# Mutating a minibinder against an OST-HTH/LOTUS domain protein

The target, an OST-HTH/LOTUS domain-containing protein from Pseudomonadota: MAIANLPDLREILTLAIEEKARDHGWAALGGVGAYISKNHASFDARNYGFTKLGPLVRAQNTIVIKEIPDGEITHIHVRLSNA

The starting binder, 94 residues long: SNLSKKEIERLRELAMEIAFFLVQNYEDDELRRYAVIRAKQILRRMPKKYREEFGKFFLEEFAKVYIKKYGGPSEEFERIQKAIEEAVEEVLSE

The target site includes a helical patch of small residues (G30, G31, G33, A34), the basic side chains K20, K38, R46 and K52, and a stretch from D70 to I76 that mixes acidic and hydrophobic groups. Below, target residues are labelled as such, and all others are the binder's. Every structure and outcome here is computed, not measured.

## N25H+R45D+K68E

Q: What happens when two charges are reversed and N25 becomes histidine?

A: Predicted affinity falls, and no reliable pose emerges. R45 pairs with target D70 in the starting design, so aspartate may bring repulsion. K68's hydrogen bond to target S37 is also at stake.

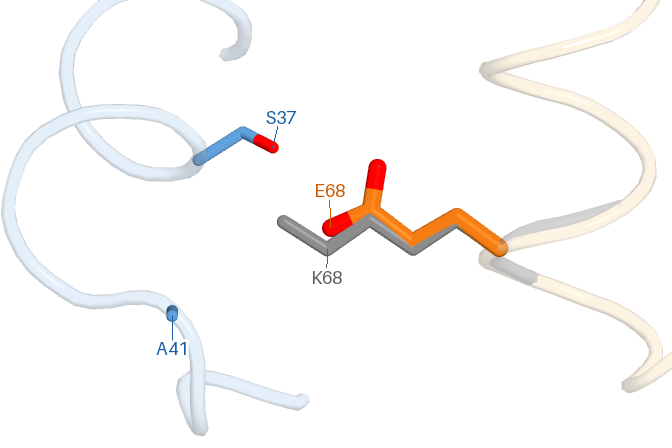
K68E overlaid on the earlier pose near target S37 and A41, with the old side chain gray, the new orange and target residues blue. In every panel, a dashed line is a polar contact in that particular model; the discussion ignores those that don't recur across predictions.

## E13Q+E17L+R33Y

Q: How do neutral replacements for three charged residues fare?

A: Computed binding goes down, leaving the placement uncertain. The new side chains cannot form the salt bridges that link E13 and E17 to target K20, and R33 to target E72.

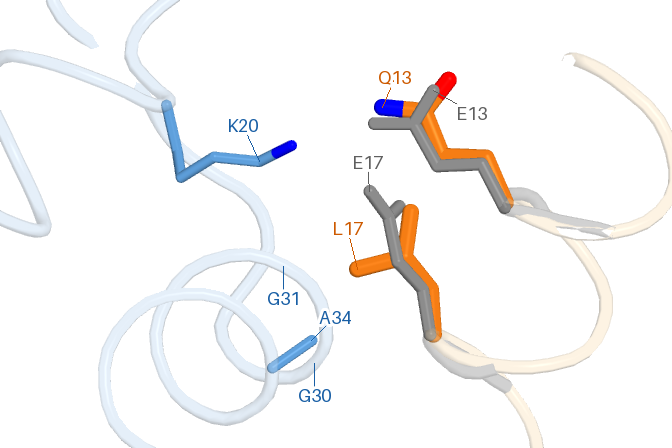
E17L+E13Q on the earlier pose, near target K20, G30 and G31.

## F20V+F21Y+R38I

Q: What if two phenylalanines change along with R38?

A: Predicted affinity drops, without a dependable pose. Originally F20 covers target G33, A34 and S37, F21 meets target I76, and R38 rests on target I73. Disturbing any of these could be responsible.

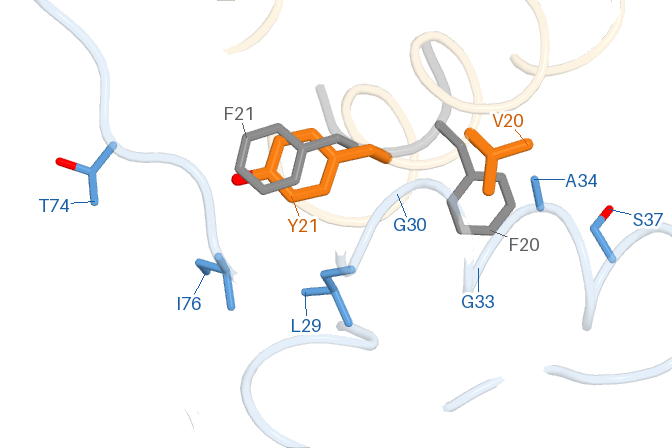
F20V+F21Y near target G33, A34, S37 and I76.

## Y34K+R38Y

Q: What does moving a tyrosine one turn along helix 2 do?

A: Predicted affinity rises sharply, making this the running best. K34 gives up Y34's packing against target E72 and I73. Y38 keeps arginine's contact with target I73 and adds a hydrogen bond to the backbone of target T74, plausibly because tyrosine offers both a ring and a hydroxyl. Elsewhere, V23, Y26 and E27 engage target K52. Neither mutation can be credited alone.

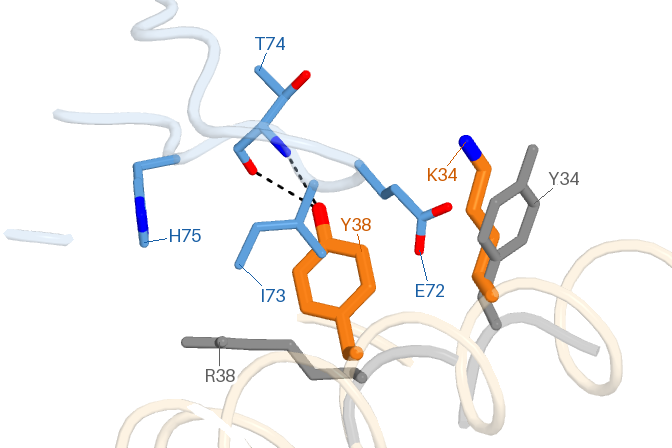
R38Y+Y34K beside target E72, I73, T74 and H75.

## M16Y+Q24N+Y70F

Q: What comes of enlarging M16, shortening Q24 and removing Y70's hydroxyl?

A: Computed binding goes down steeply. N24 preserves the contacts with target L53, and Y16 adds a hydrogen bond to target S37. F70, however, loses the hydrogen bond to target K52, a possible source of the cost.

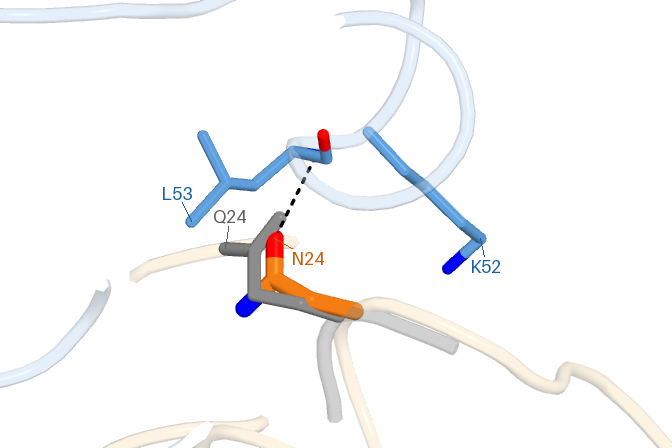
Q24N beside target K52 and L53.

## E27V+I37L+Y38S

Q: How does serine at 38 fare, with valine at 27 and leucine at 37?

A: Predicted affinity falls a long way, and the binder has no clear position. Serine lacks the ring that lies against target I73, while valine cannot replace E27's salt bridge to target K52.

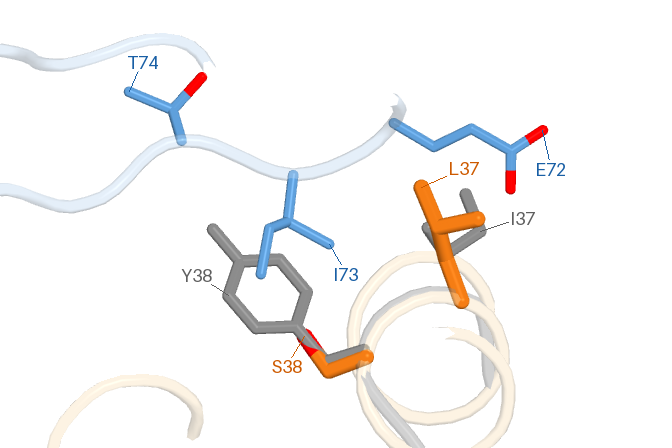
Y38S+I37L on the earlier pose, near target E72, I73 and T74.

## E13K+Y38R+K69R

Q: What follows from making the binder more positive?

A: Computed binding drops heavily, with no trustworthy pose. K13 may repel target K20, the former partner of E13. Y38 is gone too, and R69 retains a positive charge that previously sat near target R46.

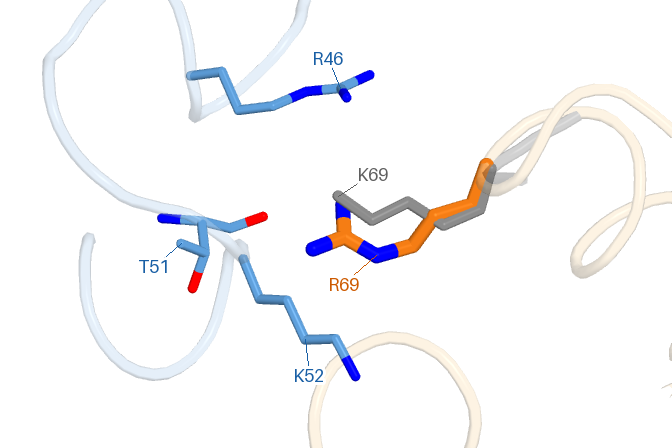
K69R on the earlier pose, near target R46, T51 and K52.

## Y26L+Y38F

Q: What if two tyrosines become purely hydrophobic?

A: Predicted affinity falls sharply, and the pose is unresolved. F38 lacks a hydroxyl to offer the backbone of target T74. Y26 bonds to target K52 through its own backbone, but leucine might still disturb that loop.

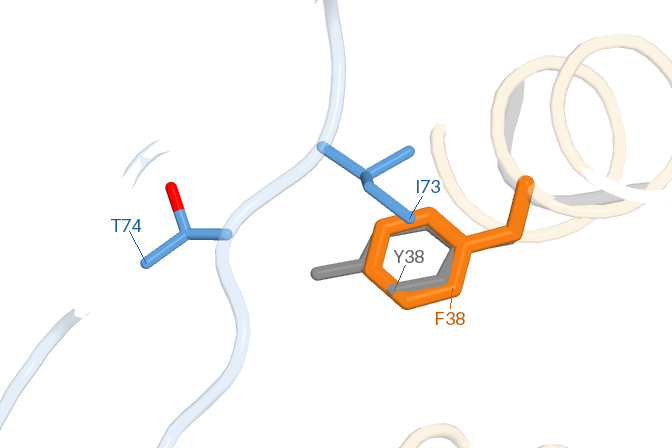
Y38F on the earlier pose, near target I73 and T74.

## M16I+N25H+R45Y

Q: How does the binder respond to branching at 16 and rings at 25 and 45?

A: Computed binding goes far down, without a settled placement. N25 only grazes the target, so likelier causes are losing R45's salt bridge to target D70 or altering M16's fit against target A34.

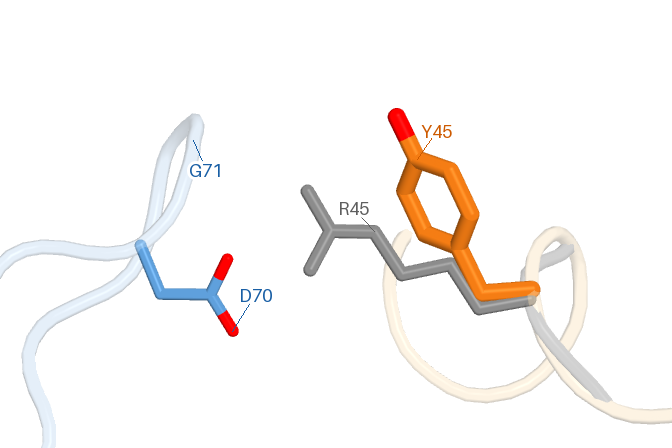
R45Y on the earlier pose, near target D70 and G71.

## E13N+E17Y+E27L

Q: What is the effect of replacing three glutamates?

A: A large fall in predicted affinity follows, with no reliable pose. These glutamates pair with target K20 and K52, suggesting that both lysines favor acidic partners.

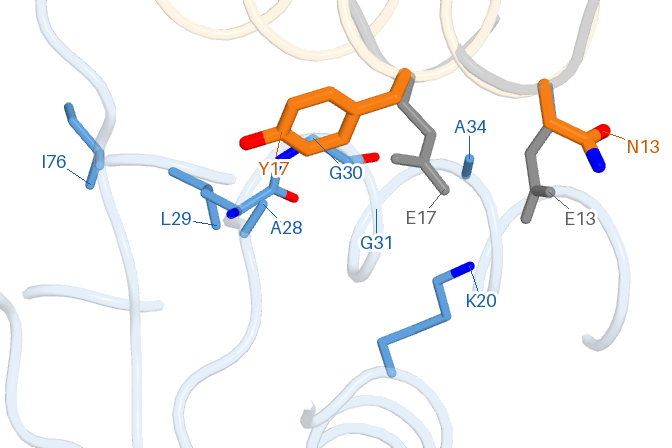
E17Y+E13N on the earlier pose, near target K20, G30 and G31.

## F20W+Y38I+R45Y

Q: What does a larger ring at 20 do alongside two helix 2 mutations?

A: Computed binding declines steeply, and the arrangement is uncertain. Tryptophan may crowd target G33 and A34, but this mutant also removes the side chains that bond to target T74 and D70.

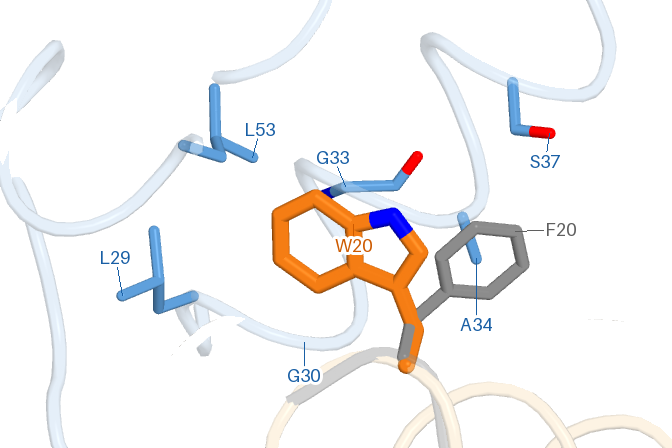
F20W on the earlier pose, near target G33, A34 and S37.

## M16L+F20N+K69Q

Q: What about leucine at 16 and neutral amides at 20 and 69?

A: Predicted affinity rises, and all three mutations join the running best. L16 keeps the contact with target A34 and reaches target K38, while N20 retains only target G33 from F20's footprint. Q69 still engages target T51 and K52, and its backbone now bonds to target R46. Removing a positive charge beside that arginine may relieve repulsion.

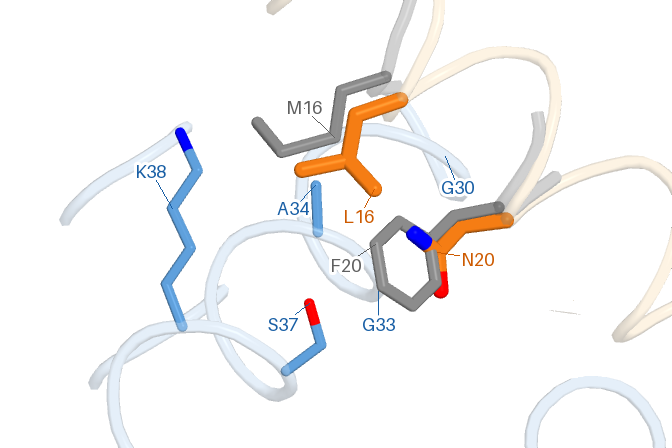
F20N+M16L near target G33, A34, S37 and K38.

## E13P+N25K

Q: What happens with proline and lysine in helix 1?

A: Computed binding goes down greatly, leaving no credible pose. E13 now bridges to target K20 and K38; proline removes that charge and may distort the helix. K25 could also be repelled by target R58.

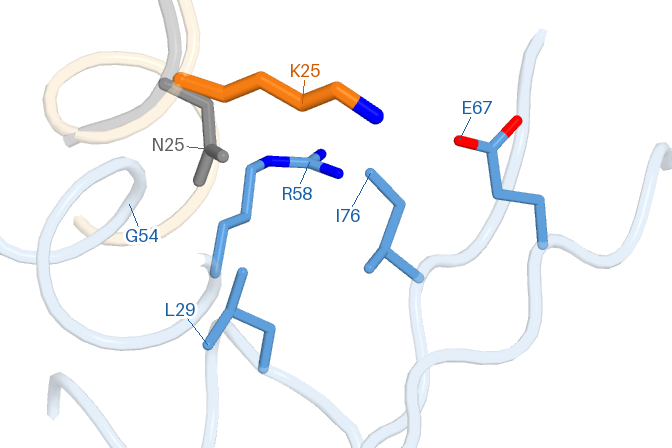
N25K on the earlier pose, near target L29, G54 and R58.

## E17L+R45K+Y70F

Q: How do two conservative swaps combine with leucine at 17?

A: Predicted affinity falls substantially. K45 keeps the salt bridge to target D70, but target K20 loses both E17 and E13 as partners. F70 also lets go of target K52.

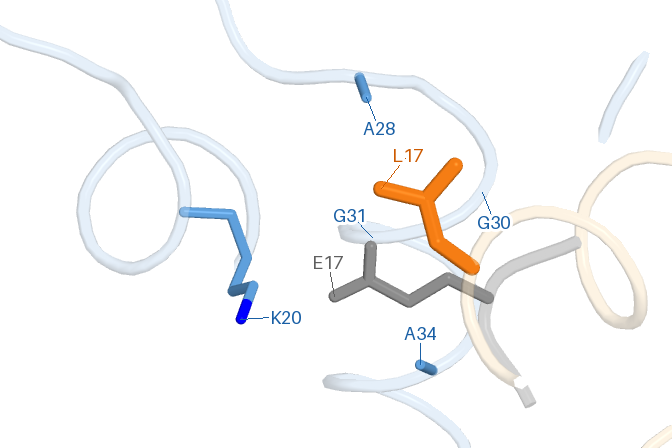
E17L near target K20, A28, G30 and G31.

## F21E+F57L+Q81M

Q: What does an acid at 21 do, with two mutations outside the interface?

A: Computed binding goes down. E21 trades F21's packing against target L29 and I76 for a hydrogen bond to target H75. Y38 and Q41 lose hydrogen bonds to the target backbone. Any effect of L57 or M81 is presumably indirect.

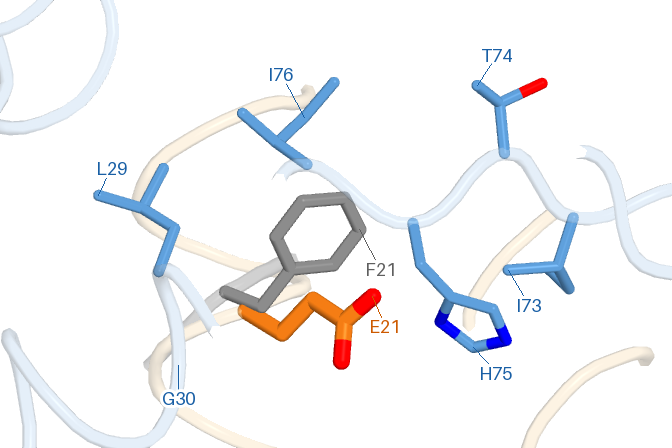
F21E near target L29, H75 and I76.

## F21E+N25Q+R32E

Q: And the same acid with glutamine at 25 and glutamate at 32?

A: Computed binding goes up, giving a new running best. E21 again bonds to target H75. Where N25 only brushed the surface, the longer Q25 bonds to the backbone of target T74 and lies against target I76, perhaps compensating for the missing F21.

Y26 replaces Y38 in bonding to target T74, and D28 replaces E27 at target K52. E32 makes no lasting contact. F21E's effect cannot be separated from those of its companions.

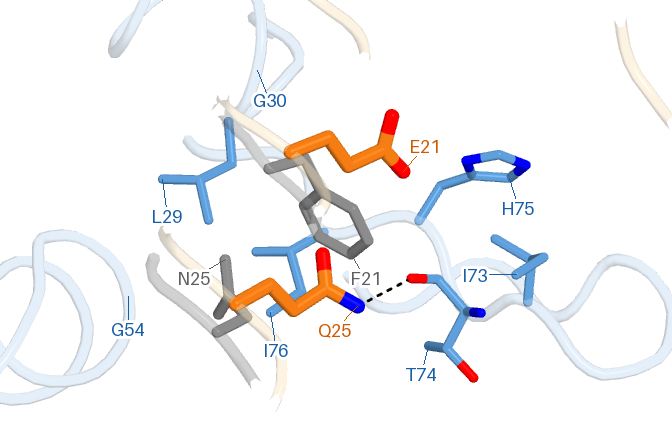
F21E+N25Q near target T74, H75 and I76.

## N20L+E21T+Q24F

Q: How does a more hydrophobic helix 1 fare?

A: Predicted affinity drops sharply, and the pose shifts. T21 loses the hydrogen bond to target H75, and F24 loses the one to the backbone of target L53. L20 moves onto target A34, while L16's contact there and E13's salt bridges disappear.

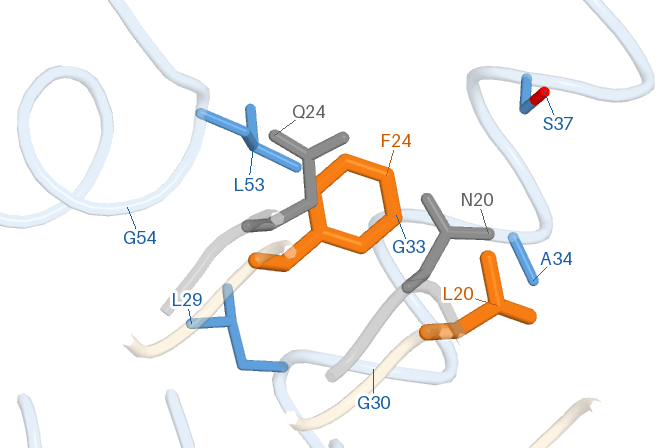
Q24F+N20L near target G33, A34, L53 and G54.

## E21D+K34F

Q: What if the acid at 21 is shorter and position 34 is aromatic?

A: Predicted affinity falls. D21 no longer bonds to target H75, perhaps for lack of reach. F34 merely skims target E72, whereas K34 bonds to that residue's backbone and rests against target I73.

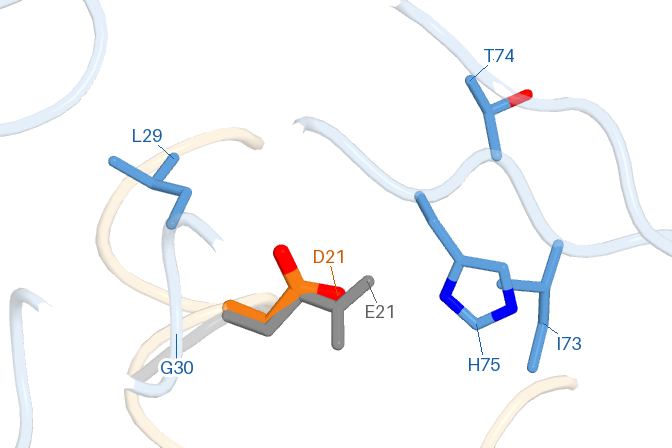
E21D near target L29, G30, T74 and H75.

## L16M+R45V+Q69I

Q: What comes of restoring M16 and making 45 and 69 hydrophobic?

A: Computed binding goes down. M16 keeps leucine's partners, but V45 loses the salt bridge to target D70, and I69 loses the hydrogen bond to the backbone of target T51. These polar losses may explain the decline.

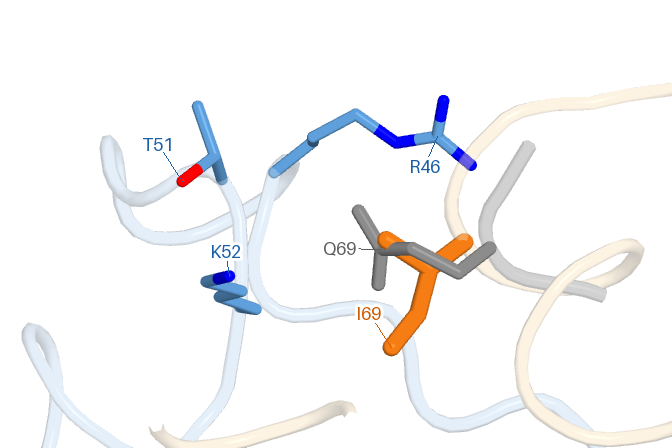
Q69I near target R46, T51 and K52.

## The resulting design

The overall best carries Y34K+R38Y, M16L+F20N+K69Q and F21E+N25Q+R32E. Its interface is confidently modelled, and its predicted affinity is far above that of the start.

Its sequence: SNLSKKEIERLRELALEIANELVQQYEDDELERKAVIYAKQILRRMPKKYREEFGKFFLEEFAKVYIKQYGGPSEEFERIQKAIEEAVEEVLSE

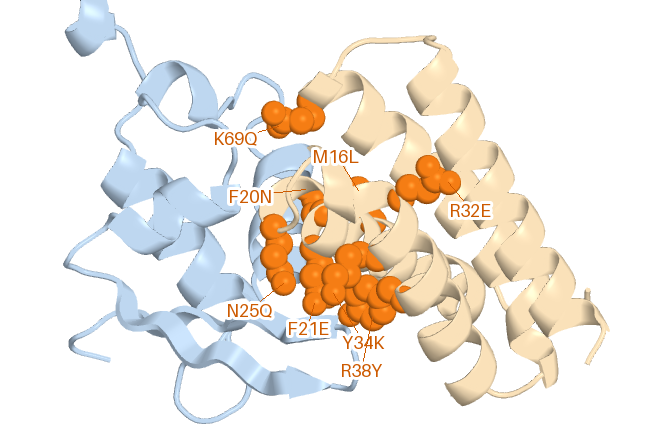
The final complex, with the target pale blue, the binder pale orange and side chains that differ from the start as orange spheres.

## What this target wants

Because mutations come in groups, preferences at single positions are inferences. The predictions favor matched charges: E13 and E17 at target K20, an acid at 27 or 28 beside target K52, and R45 opposite target D70. Near target R46, they favor the neutral, polar Q69.

They also favor side chains that combine packing with hydrogen bonding: Y38 at target I73 and H75, Q24 at target L53, and Q25 at target T74 and I76. L16 and the compact N20 cover the helical patch, E21 reaches target H75, and Y70 offers its hydroxyl to target K52.

The predictions argue against removing the acids at 13 and 17, replacing Y38, R45 or Y70, and exchanging the amides at 20, 24 and 69 for hydrophobic side chains.